# Mutating a nanobody against a STAS/SEC14 domain protein

A tryptophan on a helix is the landmark of this site on a STAS/SEC14 domain-containing protein from Bacteriovoracales. The site also takes in a second helical stretch and a strand. All structures and binding effects described here come from computation, and none has been measured.

Target sequence: MFEVKESSANYLDVKVTGKVDKAEYRKILTELEDKLKFTDEVDLLVDMSDLDKMTFGAMWEDLKFDVKNFRVIRKFAIIGNEDDRGVLATISEPFVTDEARFFPISKVESARSWIK

Starting nanobody: QVQLQESGGGLVQAGGSLTLSCAVSGLTSSDVILGWFRQAPGKEREFVAAITLRDGSTYYTDSVKGRFTISRDNAKNTVFLQMNSLKPEDTAVYYCAAFEFYIDDETGRIRGFEYWGQGTQVTVSS

Folding the sequences together gives this model.
């Protein structure tokens, strides 16, 4: 389940909880695409700390082939558990740009300070 | 230099089994995911299975769950894909891949690299 915590002209802040279905994922992609009608770059924060990692395989094909151009993500913050950072980086690979960072849950405020 | 070499492909009848192997060398990070992907003629490459080096967690696409098993050896130099109950729909070139990440402990900055083998053909006849 995706929850939009904040959405502005060039910023999107999302929390992912439990299992994610394809329709919810596409809604977030659509919101991102809508912002790009009015701005060249978007800053993205995704909190994956409560993600059910068993959904990874179901999302991989859609993630890799639905995403056409992710050079438009300027800053990308990934929030998650320290033990899962490699898996979370892989799930986020289509979104990774020159300015992507992983933050453990204990550093959520650092992530929000860095990205804003 | 990271290198991946697949082996074990071939022709098998529907309902049969194959084991694919991937010899992996040159990895320097502990934040690595090893995986299998496949590409059928005229189709996009698709995810099949993955295993993390850090804790051995495994992931599968829905169409192979219960039939395929990804694993690695005790020396961590070879990853395997055990394919059981094969169907004609499983016919594809199977690729081994490695996703290597470097994450700065102070800043969290991510640098990612992906590596691909050359592929091995699996053909499942009716």
């Amino acid at each position: 389940m995706f929850e939009v915590k904040e959405s502005s002209a060039n910023y999107l802040d999302v929390k992912v909880t439990g299992k994610v279905d394809k329709a919810e994922y596409r809604k977030i992609l659509t919101e991102l695409e809508d912002k790009l009608k009015f701005t060249d770059e978007v800053d993205l924060l995704v909190d994956m700390s409560d993600l059910d990692k068993m959904t990874f395989g179901a999302m991989w094909e859609d993630l890799k082939f639905d995403v056409k151009n992710f050079r438009v993500i300027r800053k990308f913050a990934i929030i998650g558990n320290e033990d899962d950072r490699g898996v979370l980086a892989t799930i986020s690979e289509p979104f990774v740009t020159d300015e992507a960072r992983f933050f453990p849950i204990s550093k959520v405020e650092s992530a929000r300070s860095w990205i804003k | 230099q990271v290198q991946l070499q697949e082996s074990g492909g071939g022709l098998v009848q529907a309902g049969g089994s194959l084991t694919l192997s991937c010899a992996v060398s040159g990895l320097t990070s502990s934040d690595v995911i090893l995986g299998w992907f496949r590409q059928a003629p005229g189709k996009e490459r698709e995810f099949v299975a993955a295993i993390t080096l850090r804790d051995g967690s495994t992931y599968y696409t829905d169409s192979v769950k219960g039939r395929f098993t990804i694993s690695r050896d005790n020396a961590k130099n070879t990853v395997f894909l055990q394919m059981n109950s094969l169907k004609p729909e499983d016919t594809a070139v199977y690729y081994c891949a490695a996703f290597e990440f470097y994450i700065d402990d102070e800043t969290g900055r991510i640098r990612g690299f992906e590596y691909w083998g050359q592929g091995t053909q699996v053909t499942v006849s009716s």

Residues are numbered sequentially along each chain, not by an antibody scheme. Each candidate is compared with the working design, the best so far, which at first is the starting nanobody.

## I110N

What happens when CDR3 takes the mutation I110N? Computed binding goes down sharply. The binder's I110 nestles against the target's A89, A100, R101 and F102, and its backbone hydrogen-bonds to A100. The candidate has no reliable modelled pose, so its contacts are unknown, but a polar amide probably suits this largely nonpolar spot poorly.

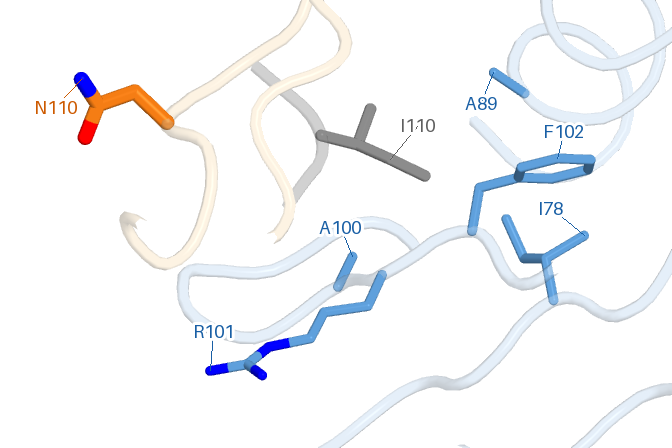
I110N on the earlier design's pose near target A89, A100 and F102, with the old side chain gray, the new one orange and target residues blue. In every panel, a dashed line is a polar contact in that particular model; the text goes by what most predictions agree on, which may be fewer bonds.

## R109N

How does the neighbouring mutation R109N fare? It is predicted to diminish binding. The binder's R109 only grazes the target's D98, A100 and R101, and the candidate cannot be placed with confidence. Such light contacts explain little, though losing a positive charge near an acidic stretch may matter.

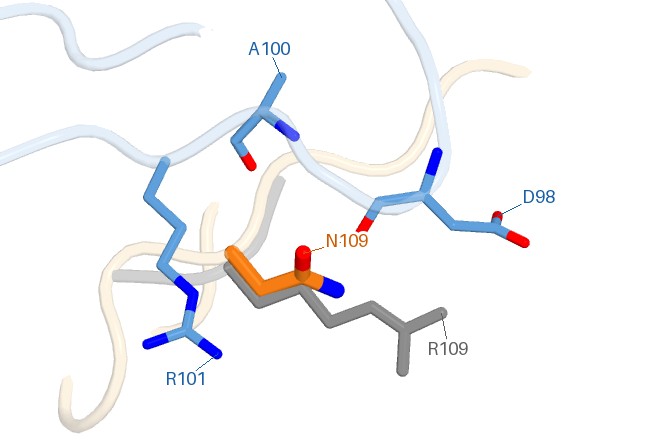
R109N with target D98, A100 and R101.

## G108D

What does G108D, also in CDR3, do? The candidate is predicted to bind far more weakly. The binder's G108 makes a backbone-to-backbone hydrogen bond with the target's F102, and with aspartate no dependable pose emerges. Glycine fits tight spaces and adopts backbone angles that other residues resist, and either property could be needed here.

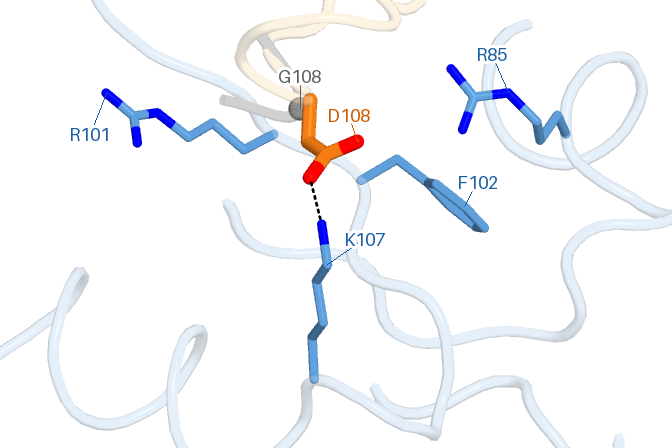
G108D with target R85, R101, F102 and K107.

## G108S

And the smaller, uncharged mutation G108S? This is predicted to be deleterious, though less so than aspartate. The pose is again uncertain, leaving the bond to the target's F102 in doubt. Charge alone therefore seems not to be the problem.

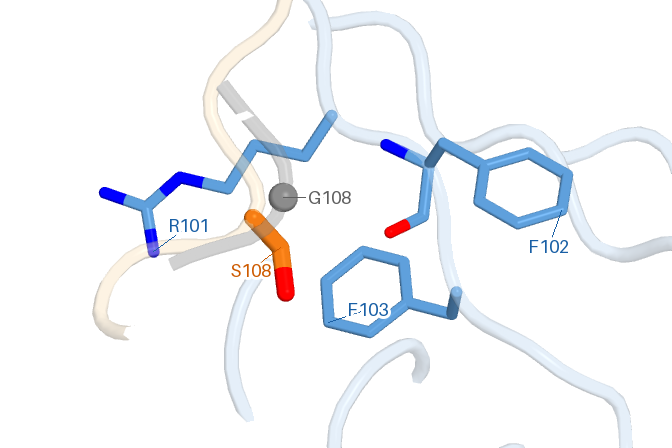
G108S with target R101, F102 and F103.

## I110L

What if position 110 takes an isomer, through I110L? The candidate is predicted to bind much more weakly, and its position on the target is unresolved. Leucine is as hydrophobic as isoleucine but branches one carbon farther from the backbone. The fit against the target's A89 and F102 thus appears to depend on shape too.

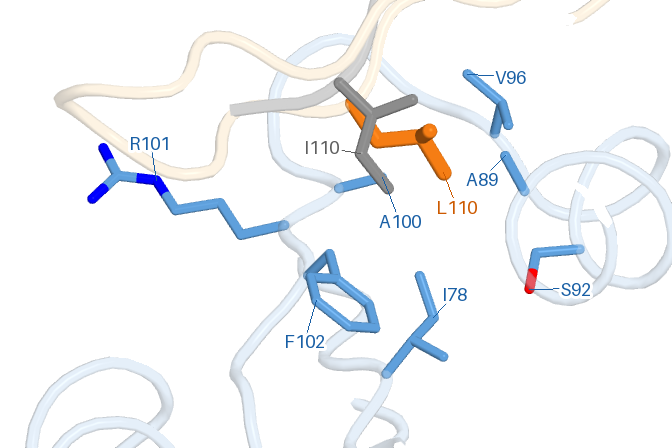
I110L with nearby target residues including I78, A89, A100 and F102.

## D105I

What comes of D105I in CDR3? Computed binding goes down. The binder's D105 forms a salt bridge with the target's R85, which isoleucine cannot do. The candidate yields no trustworthy pose, but the lost charge pair is a likely cause.

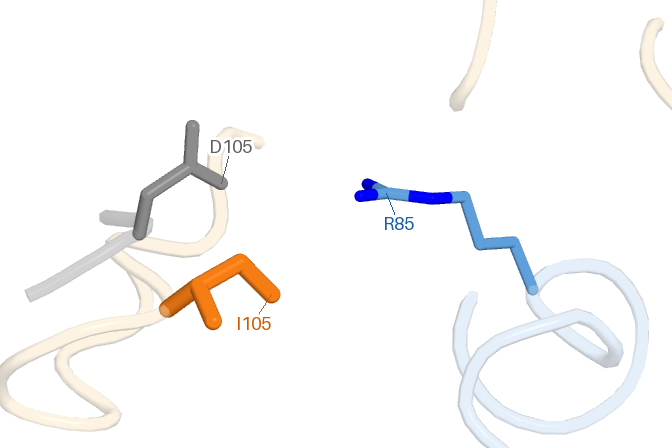
D105I with target R85.

## G108A

How about adding a single methyl group with G108A? It is predicted to diminish binding, and the placement is uncertain. Even the smallest nonpolar addition seems to disturb the backbone pairing with the target's F102.

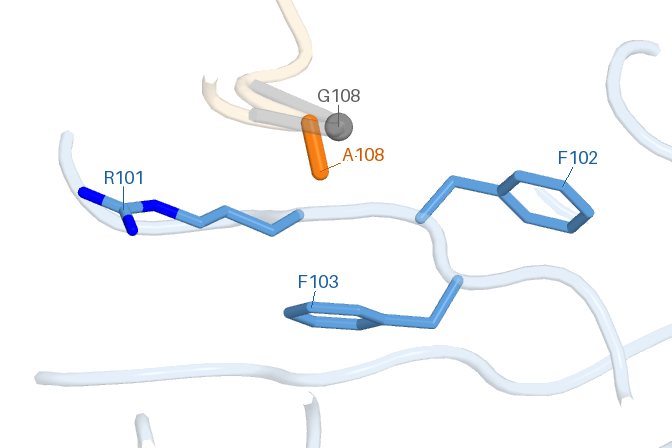
G108A with target R101, F102 and F103.

## I33L

What does I33L do in CDR1? It is predicted to boost binding. The binder's I33 rests against the target's G86, V87 and T90, whereas L33 keeps T90 and trades the other two for W60. Leucine's shape apparently lets it reach the broad indole ring, a good hydrophobic partner. I33L enters the working design.

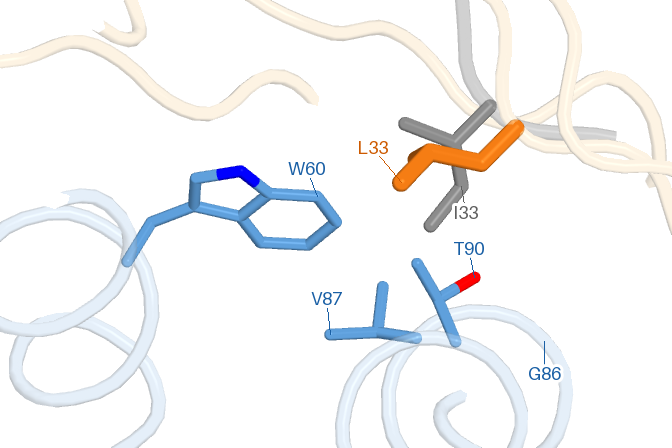
I33L with target W60, G86, V87 and T90.

## F101N

What follows when F101N replaces a CDR3 ring with an amide? Computed binding goes up substantially. The binder's F101 lies against the target's A89 and T90. N101 keeps the A89 contact and forms hydrogen bonds to T90 and the backbone of G86. The gain plausibly comes from satisfying polar groups on this helix that a phenyl ring can only cover. F101N is carried forward alongside I33L.

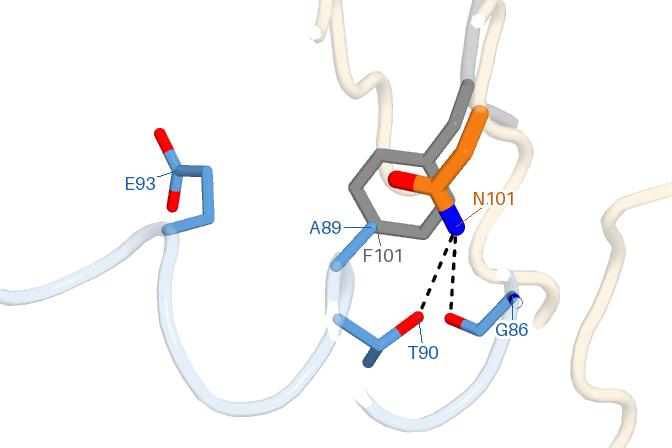
F101N with target G86, A89, T90 and E93.

## G108I

How does the updated working design respond to G108I? The mutation is predicted to be strongly deleterious. Glycine's backbone bond to the target's F102 gives way to an unresolved pose. A bulky, branched side chain would aggravate either crowding or backbone strain.

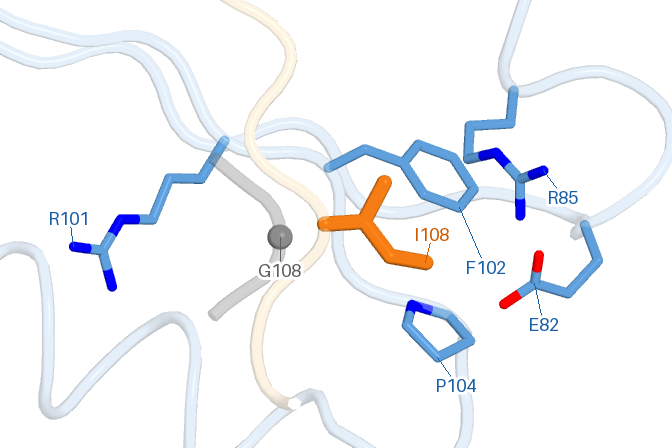
G108I with nearby target residues including R85, F102 and P104.

## I110G

What if I110G removes the side chain altogether? Computed binding drops steeply, and no credible pose remains. Glycine could still offer a backbone bond to the target's A100, but has nothing to set against A89 and F102. Together with the asparagine and leucine results, this suggests a need for isoleucine's particular nonpolar shape.

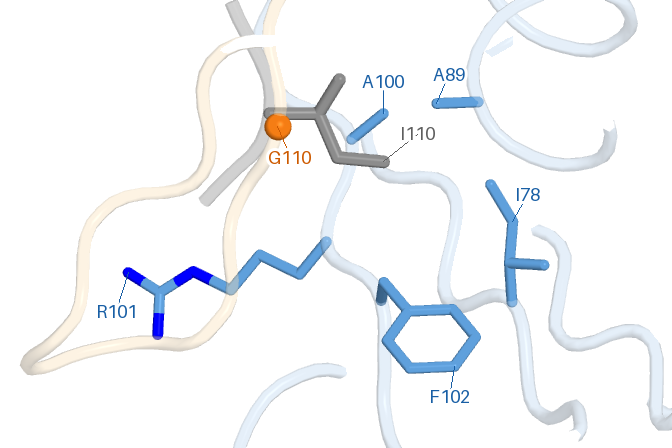
I110G on the earlier design's pose, with target I78, A89, A100, R101 and F102.

## T52Y

What is the effect of T52Y in CDR2? It is predicted to be beneficial. The binder's T52 only brushes the target's V87. Y52 lies against D84, G86 and V87 and hydrogen-bonds to the backbones of D83 and G86, so its greater reach and polar tip seem to suit this end of the helix.

Elsewhere, the binder's D31 gains contact with the target's G86, and L33 with V87. One like-charge pairing disappears (binder E46, target E61) while another appears (binder D55, target D84). T52Y joins the working design.

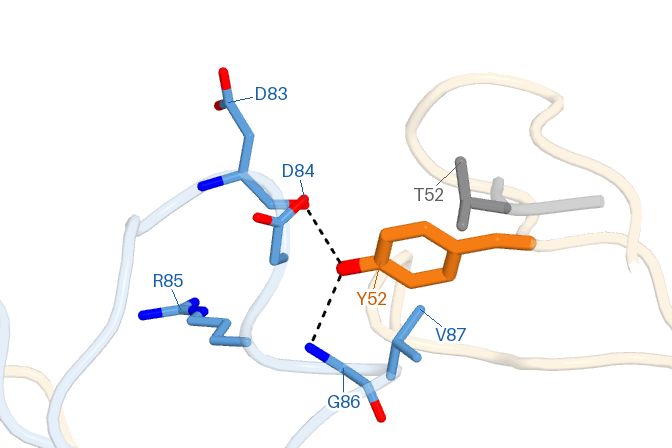
T52Y with target D83, D84, R85, G86 and V87.

## Y59K

How does Y59K, also in CDR2, turn out? It is predicted to diminish binding greatly. The binder's Y59 sits against the target's F56 and G57, and the lysine candidate has no reliable pose. A flexible, charged chain is probably a poor substitute for a flat ring on this nonpolar surface.

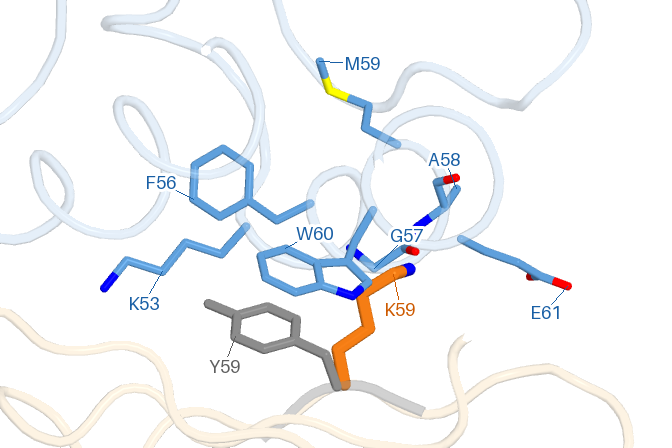
Y59K with nearby target residues including F56, G57 and W60.

## T107A

What about T107A in CDR3? The candidate is predicted to bind far more weakly. Threonine and alanine alike make only glancing contact with the target's R101 and F103, so local contacts do not explain the drop.

Farther away, the binder's Y52 loses its hydrogen bond to the target's D83, and binder E46 again approaches target E61. Binder F47 and R54 gain contacts with target G57 and R85, respectively. Threonine may help hold the loop in shape, but that is conjecture.

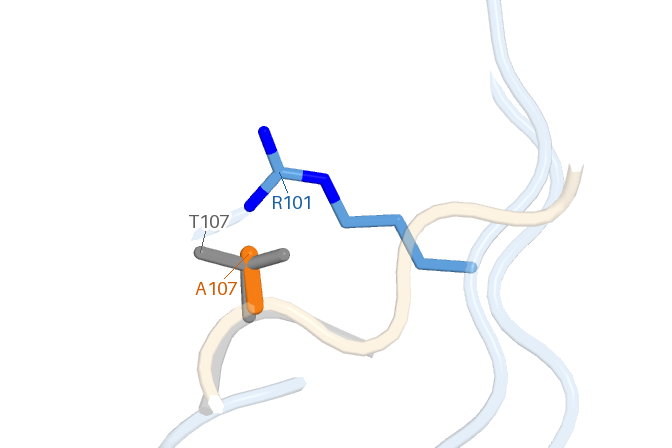
T107A with target R101.

## G108E

What does G108E bring? Computed binding goes down a long way, with no dependable pose in which to check the bond to the target's F102. Every replacement tried here is predicted to be deleterious, with serine and alanine costing less than the larger residues, consistent with limited room.

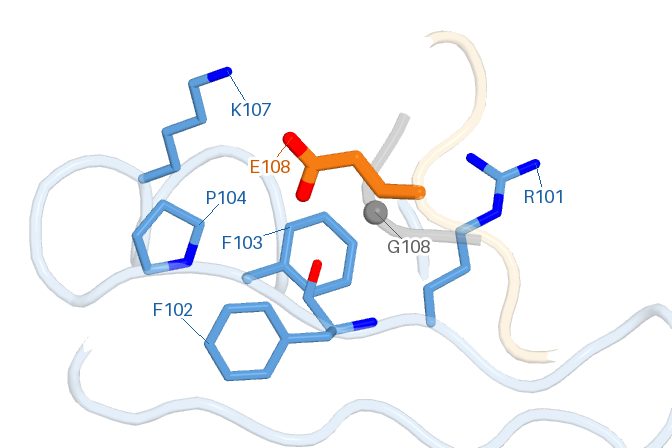
G108E with nearby target residues including R101, F102 and K107.

## I33L, T52Y and F101N together

The best design overall carries these three mutations. It is predicted to bind much more tightly than the starting nanobody, and its interface is modelled with confidence.

Final nanobody: QVQLQESGGGLVQAGGSLTLSCAVSGLTSSDVLLGWFRQAPGKEREFVAAIYLRDGSTYYTDSVKGRFTISRDNAKNTVFLQMNSLKPEDTAVYYCAAFENYIDDETGRIRGFEYWGQGTQVTVSS

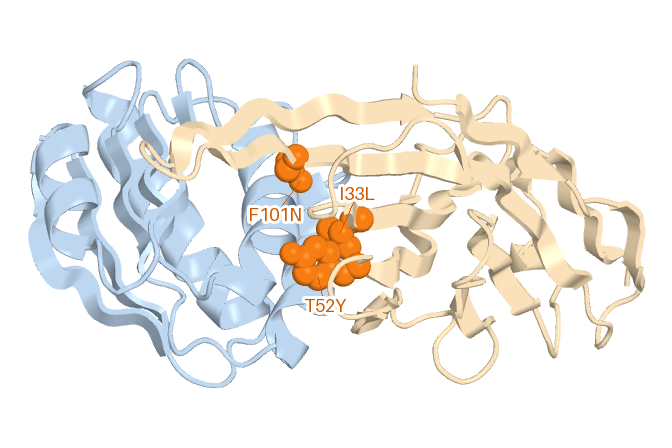
The final complex, with the target pale blue, the binder pale orange and the side chains that differ from the start as orange spheres.

## What this target wants from a binder

Around the target's W60 and F56, the predictions favor hydrophobic and aromatic side chains: leucine at binder position 33 and tyrosine, rather than lysine, at 59. The binder's F37, F47 and F99 also contact W60, though no candidate tests them.

Along the target's helix from D83 to T90, they favor hydrogen-bonding side chains of suitable reach, with tyrosine at binder position 52 and asparagine at 101. The target's R85 pairs with the binder's D31 and D105, and the predictions favor keeping the charge at 105.

At the target's A100 to F102 strand, they favor backbone pairing through the binder's G108 and I110. They also favor retaining T107 and R109, which in the final model forms a salt bridge with the target's E99. The changes to avoid are adding a side chain at 108 and replacing isoleucine at 110, even with leucine.